Tuning a minibinder against a Suppressor of fused-like domain

The starting design is a 68-residue minibinder, an arginine-rich tail followed by three helices. Its target is a Suppressor of fused-like domain-containing protein from an unclassified Paenibacillus. All structures and effects described here come from computation, not experiment.

Target sequence: MSEYRVIMNRSGHETRVEVYYFPPIGEQGITSYATVGLSCTPRSDGRLIGTEWVLALTPELGGESVDRVFSYVCDLVAHHIAVSTDSEIPRVMEESALAPSGWTTRALLLDELRGESEALEELRVGSETVQVLWAVPITAEEASLLLEEGLEAFDEYMDDSDEAIIDPRRS

Starting design: RRRRRRLLPASATPEEREAFAVNIMPIIIAIVVAAVLRRKGFSLEEIREALEEVRRDPRRVMEELRRR

Computed backbone of the complex, before any changes:
Amino acid sequence: MSEYRVIMNRSGHETRVEVYYFPPIGEQGITSYATVGLSCTPRSDGRLIGTEWVLALTPELGGESVDRVFSYVCDLVAHHIAVSTDSEIPRVMEESALAPSGWTTRALLLDELRGESEALEELRVGSETVQVLWAVPITAEEASLLLEEGLEAFDEYMDDSDEAIIDPRRS
Amino acid sequence: RRRRRRLLPASATPEEREAFAVNIMPIIIAIVVAAVLRRKGFSLEEIREALEEVRRDPRRVMEELRRR
């Protein structure tokens, strides 16, 4: 099946988090990383995180190896588990020094599952106890826009751009 | 009114956009199924079996999961 790595919860709970890599299939031109088990991992306040992440990325991964990006996604998930105190969406995670050196998108946006087609609209709800989020690498400028002006301003910015949100080298 | 967000490059064709959705949808469904079953305490083997059902018919499995 897909290649994956395991993250142990620092709180010592028996729940473990797995991160999977899904290679591109055929000519689709998209690859992804996804979590399983994050949703049942407790936050610092004892409540469950309740969400799983999906990252959709261009298949060249901004010039970085599958393994390097794997390590970065695992670091982001571990950080989120360690510091999360609520389930507020959208959430901006500030720039990480651990981001791959070839990427311009060193920060992260956690956003509701929405996208290109009606098929994704049907999936946005998720289940009653598990919500899937887009985990989107974003630039420092995009993170500032999100924090200062909000998600609607970011969406307009991206709509006006020729850049793709799945491209981790965008500027 | 909901805003759609462009995920693919501006040069992507309608066919490429639909292919993206079709390919990512089973992955998203598999993640939800696996996460829900783990939360409910199902064994790894039971989860793997359910993921094979997702591979065969992702929409039906998702609809069944929502009813539970």

The binder's tail runs along an acidic stretch of the target, where binder R5 forms salt bridges with D111 and D155. Helix 1 lays its nonpolar side across target F22, I30, V36, L120, L123 and W134, and helix 3 adds polar contacts around target E122. Each mutant is built on the best design so far, the working design, and compared with it. Substitutions always refer to the binder.

1. We begin with F20->L and A21->N in helix 1. F20 rests against target I30, A56 and E116, while A21 only grazes the target around L120. With these substitutions, predicted binding is essentially untouched, and the starting design stays. L20 keeps I30 and E116 but gives up A56, and N21 remains peripheral. An aromatic ring seems dispensable at position 20.

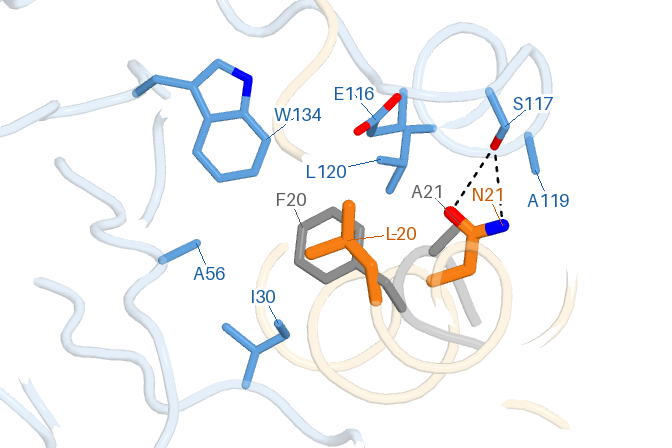
F20->L and A21->N near target I30, A56, E116 and L120, with old side chains in gray, new ones in orange and target residues in blue. In every panel, a dashed line is a polar contact in that particular model; only those that persist from model to model count as bonds in the text.

2. R5->H alters the tail arginine that pairs with target D111 and D155, and I31->K replaces a side chain lying against target A34, V36 and E52. This mutant is predicted to bind far worse. The model cannot place it reliably, so there are no new contacts to read. Burying a lysine's charge against nonpolar residues could be costly, though the lost arginine may contribute.

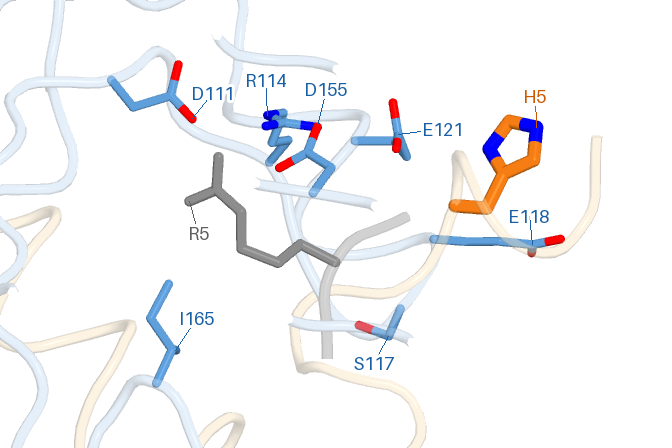
R5->H near target D111, R114 and D155, with the mutant laid onto the earlier design's pose.

3. Next come I24->A and V32->L. I24 contacts target L120 and W134, while V32 just brushes S127 and V132. The mutant is expected to fall far short of the working design. Again, no dependable binding pose emerges. Alanine may leave a gap beside W134, or leucine may crowd helix 1.

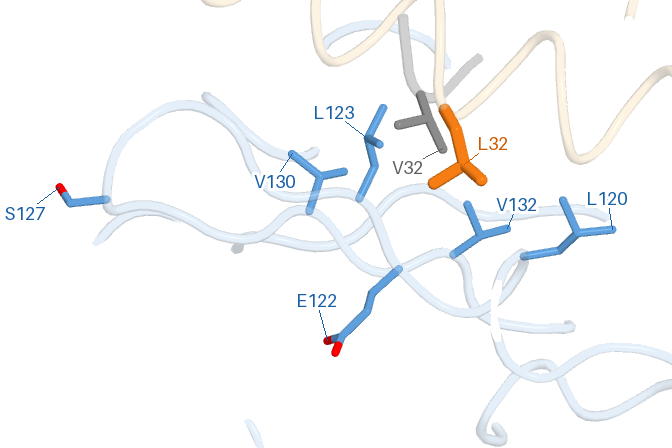
V32->L among target L120, L123, S127 and V132.

4. This mutant combines L7->M, A10->F and A34->R. L7 lies against target E116, W134 and I165, A10 has no consistent partner, and A34 touches target V36. The predicted outcome is a large decline. Yet M7 adds target I166, F10 skims D159 and S161, and R34 gains a salt bridge to E18 and a hydrogen bond to Y20. Binder R4 loses a hydrogen bond, but the contacts do not explain so large a drop.

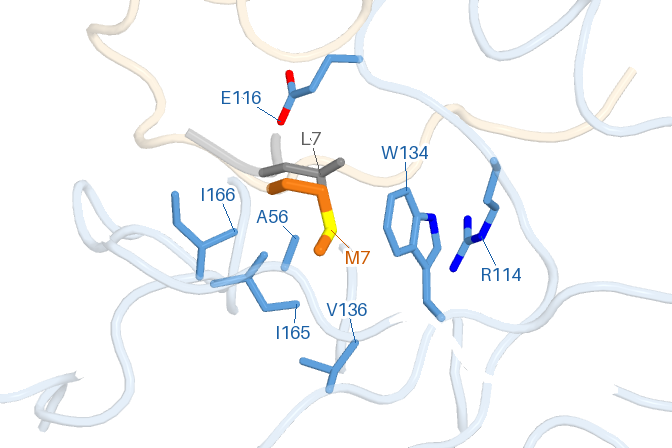
L7->M beside target E116, W134, I165 and I166.

5. P9->K changes a tail residue touching target A164, and R55->L changes a helix 2 residue with no lasting contact. Predicted affinity improves, and this becomes the working design. K9 reaches target D162 as well as A164, L55 settles against target F22, and binder S11 gains a backbone hydrogen bond to D162. Lysine plausibly suits the acidic loop and leucine the aromatic ring, but their contributions cannot be separated.

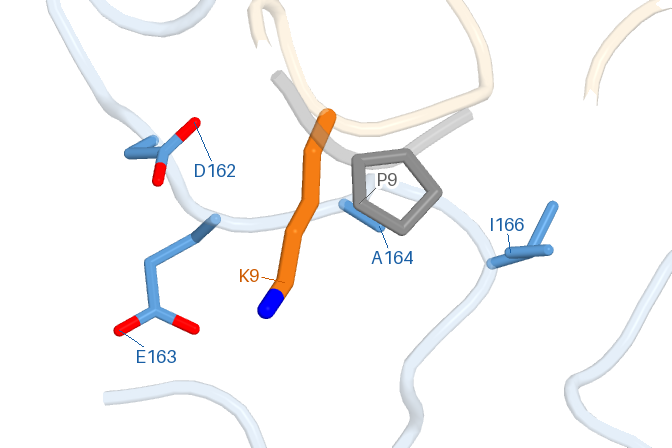
P9->K alongside target D162, E163, A164 and I166.

6. Now we make L8->K, N23->M and I27->V. L8 touches target I166, N23 hydrogen-bonds to the backbone of target I25 and I30, and I27 meets target F22. These changes would be expected to compromise binding. K8 loses its partner, M23 lies against Q28 and I30 without the hydrogen bonds, and V27 retains F22. Giving up both a nonpolar contact and a polar anchor may be the cost.

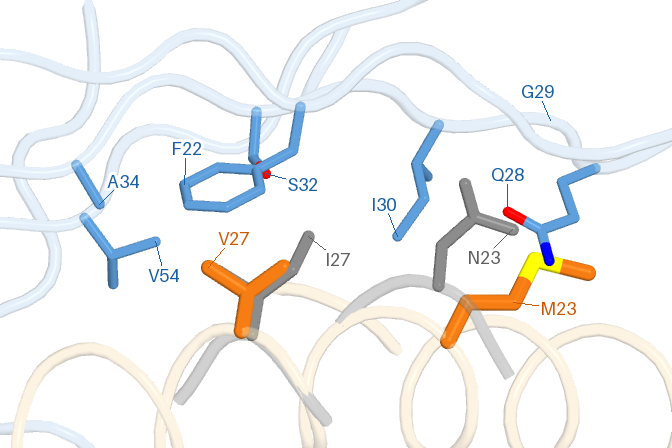
N23->M and I27->V near target F22, Q28, G29 and I30.

7. M25->N and A35->L both fall in helix 1, where M25 touches target L120 and A35 fits against target E52 and V130. The mutant is predicted to bind worse. N25 adds a hydrogen bond to target S117 and L35 adds target V36 and V125, but the binder shifts, and its R2 and R3 lose their salt bridges. Leucine may need more room than this spot offers.

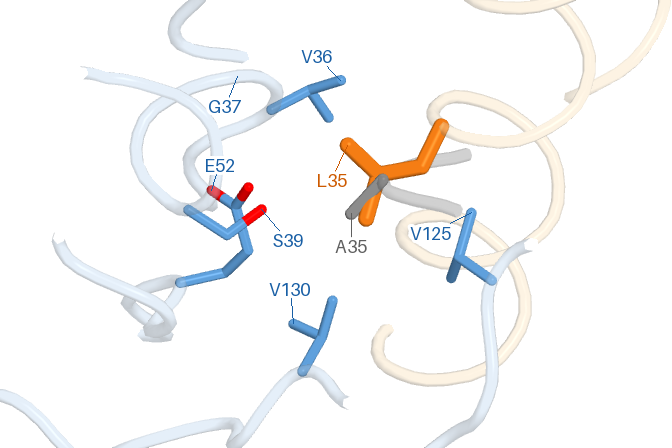
A35->L among target V36, E52, V125 and V130.

8. Here the substitutions are R3->P, M25->Q and R38->K. R3 forms a salt bridge with target D159 and a backbone hydrogen bond with R114, M25 touches target L120, and R38 hydrogen-bonds to the backbone of target R16. The mutant is expected to surpass the working design, and replaces it. P3 keeps the backbone bond without the salt bridge, Q25 keeps L120, and K38 still holds R16. Binder R5 also gains target W134. Proline might steady the tail, although the contacts single out no cause.

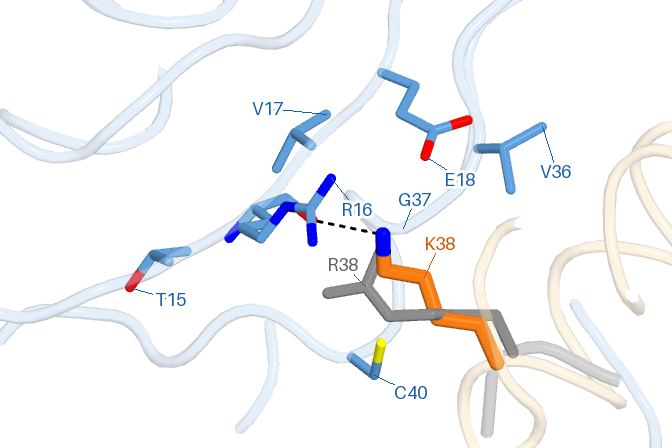
R38->K near target R16, E18, V36 and G37.

9. R5->E and S11->A change the tail. R5 pairs with target D111 and D155 and leans on W134 and F154, while S11 hydrogen-bonds to target D162. The computed result is a decline in binding. Neither new residue holds a contact, and neighboring tail residues lose some of theirs. Glutamate is likely repelled by the aspartates, and alanine lacks serine's hydroxyl.

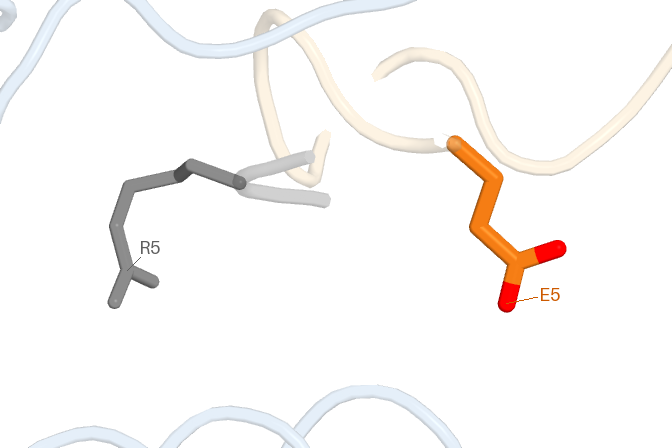
R5->E, with the old binder laid onto the new pose and no target residue close enough to draw.

10. S11->R revisits the partner of target D162, and F20->K replaces the ring lying against target I30, A56, E116 and W134. Predicted affinity falls. R11 finds no stable partner, and K20 touches only target Q28. Acidic neighbors evidently do not guarantee a salt bridge, and the mutant may suffer from abandoning both sites.

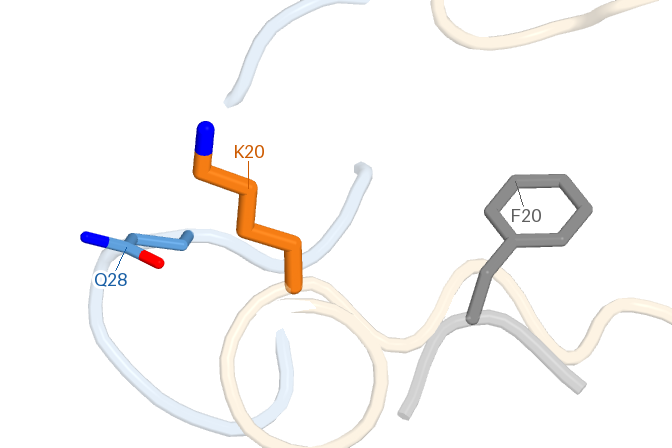
F20->K near target Q28, with the old binder laid onto the new pose.

11. We try F20->W, V32->Y and L65->V. F20 occupies the target's I30 and W134 patch, V32 touches target L123, and L65 in helix 3 covers target L123 and V125. Modelled binding is severely compromised. W20 keeps the patch and hydrogen-bonds to E116, and Y32 makes extensive contacts, including hydrogen bonds to the target backbone around L120 and V132. However, V65 loses touch, as do parts of the tail. The larger rings may fit only at the expense of contacts elsewhere.

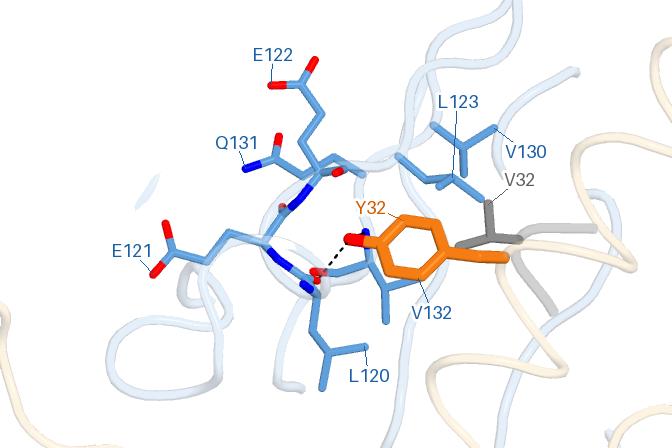
V32->Y among target L120, E122, L123, V130 and V132.

12. R5->Q takes the charge off the partner of target D111 and D155, and E52->L changes a helix 2 residue without a regular contact. The mutant is predicted to bind about equally well, so it is not kept. Q5 forms no salt bridges but stays against target R114 and W134, while L52 grazes target S2. The salt bridges look less essential than they first appear, perhaps because arginine also pays for sitting near R114.

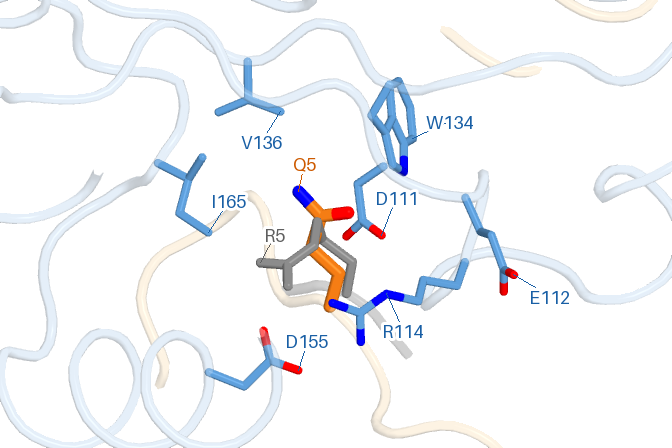
R5->Q near target D111, R114, W134 and D155.

13. This mutant carries P3->R, F20->H and V32->N. P3 bonds through its backbone to target R114, F20 covers target I30 and W134, and V32 meets target L123. It is expected to match the working design, which stays. R3 regains target D159, H20 trades nonpolar contacts for a hydrogen bond to E116, and N32 keeps L123. Gains and losses may cancel, and modestly sized polar residues seem tolerable at 20 and 32.

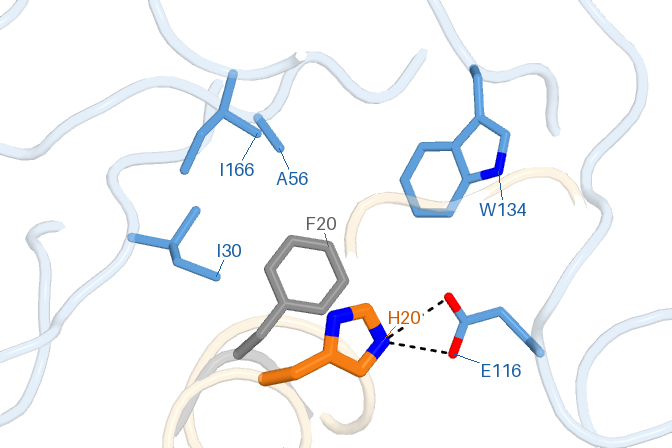
F20->H near target I30, A56, E116 and W134.

14. A35->Y and L51->F introduce aromatic rings. A35 sits against target E52 and V130, and L51 against target Y20. The modelled outcome is a steep decline. Y35 leaves E52 for target S39 and C40, and F51 adds target F22 and V36, but the binder moves and the start of its tail loses contacts. Both mutants that enlarge A35 shift the pose, which suggests a tight space.

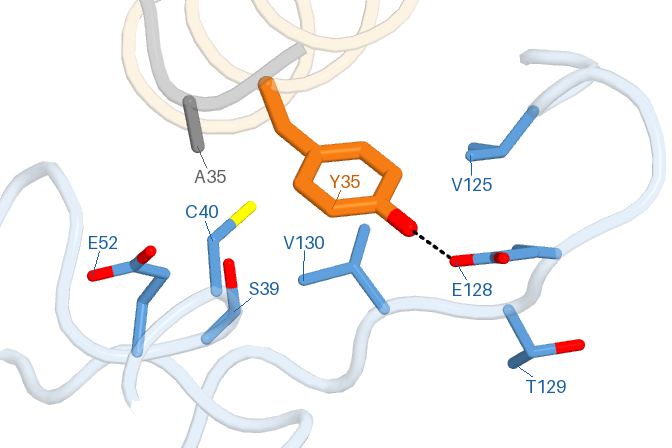
A35->Y near target S39, C40, E52 and V130.

15. I27->V and I31->Y alter residues facing target strands, I27 at F22 and I31 at A34 and V36. Predicted affinity drops sharply. V27 adds target S32 and Y31 adds T35, while several tail contacts disappear. Tyrosine may be too bulky to lie against the strand, although I27->V also appears in an earlier losing mutant and could share the blame.

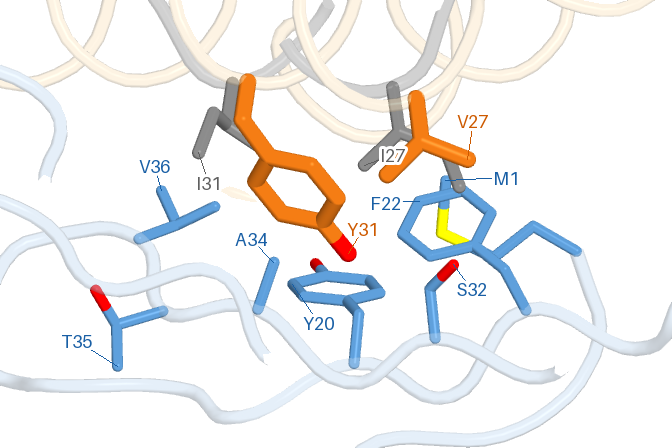
I31->Y and I27->V against target F22, S32, A34, T35 and V36.

16. Next are R1->Y and K38->Y. R1 has no settled contact, whereas K38 bonds to the backbone of target R16 and touches V36 and G37. Binding is expected to stay about the same, and the working design stands. Y1 brushes target E118, and Y38 preserves the lysine's contacts while adding C40. Position 38 apparently accepts various long side chains that can donate a hydrogen bond.

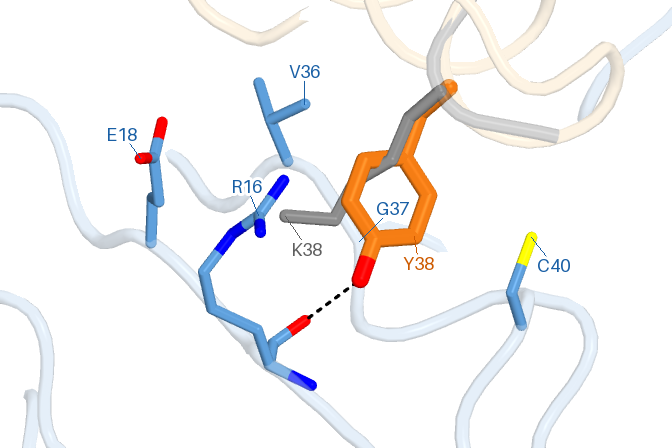
K38->Y beside target R16, V36, G37 and C40.

17. We combine R5->M, F20->R and I24->Y. R5 pairs with target D111 and D155, F20 covers target I30 and W134, and I24 touches target I30, V54 and W134. The mutant's computed binding is weaker than the working design's. M5 lies against W134, V136 and I165, R20 keeps I30 and bonds to the backbone of Q28, and Y24 retains only W134. Binder L7 also loses its backbone hydrogen bonds to target I165 and I166. Thinner nonpolar contact and a looser tail could both matter.

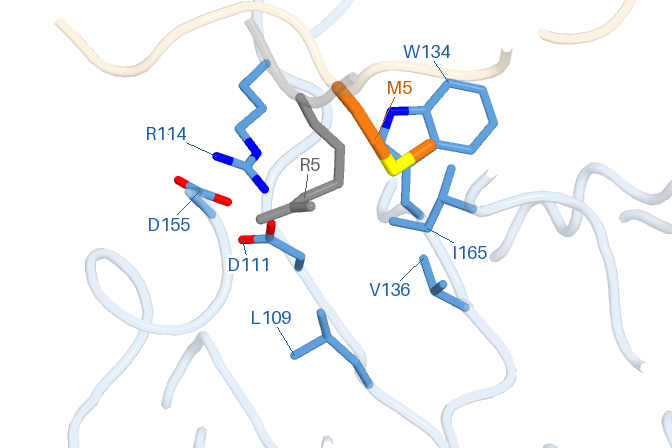
R5->M near target D111, W134, V136, D155 and I165.

18. I31->V and L51->I are conservative changes. I31 touches target A34 and V36, and L51 touches target Y20. The mutant is expected to outperform the working design and is carried forward. V31 now contacts target E52, I51 spans target Y20 and F22, and binder I29 gains target L123. A smaller residue at 31 may let the helix seat better, consistent with the poor showing of the lysine and tyrosine mutants, though I51 may contribute too.

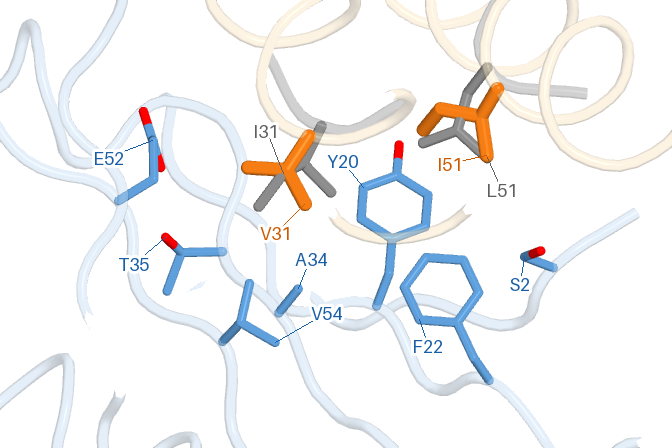
I31->V and L51->I near target Y20, F22, A34 and E52.

The best design overall is mutant 18, which carries R3->P, P9->K, M25->Q, I31->V, R38->K, L51->I and R55->L. It is predicted to bind far better than the starting design, and its interface is modelled with confidence.

Final design: RRPRRRLLKASATPEEREAFAVNIQPIIIAVVVAAVLKRKGFSLEEIREAIEEVLRDPRRVMEELRRR

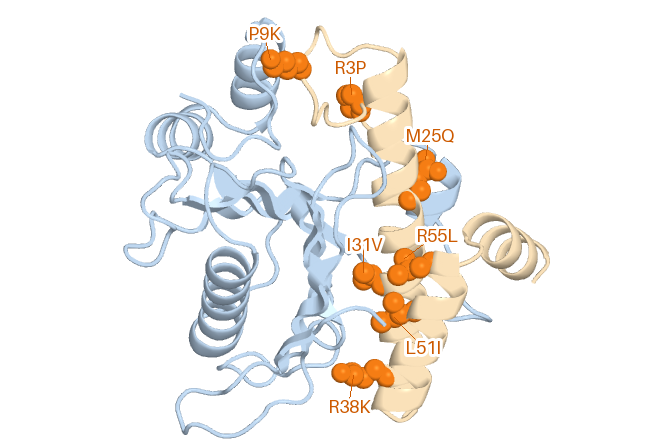
The final complex, with the target in pale blue, the binder in pale orange and side chains that differ from the start as orange spheres.

So what does this target want? Every mutant changes several residues, so preferences at single positions are inferences. The predictions favor a closely fitting, mostly nonpolar helix 1: I24 against target I30 and W134, I27 against F22, I28 and I29 around L120, and compact residues at binder positions 31, 32 and 35. Binder N23 and a hydrogen-bond donor at 38 hold the target backbone. Aliphatic residues at binder 51 and 55 cover target F22, and L65 covers target L123 and V125.

In the tail, the predictions favor L7 and L8 along target I165 and I166, with K9 and S11 at target D162. Binder position 5 accepts arginine or glutamine, and position 20 accepts phenylalanine, leucine or histidine. The predictions disfavor mutants with an acid at 5, a long basic residue at 20, lysine at 31, or extra bulk at 31, 32, 34 or 35, even when that bulk makes new contacts.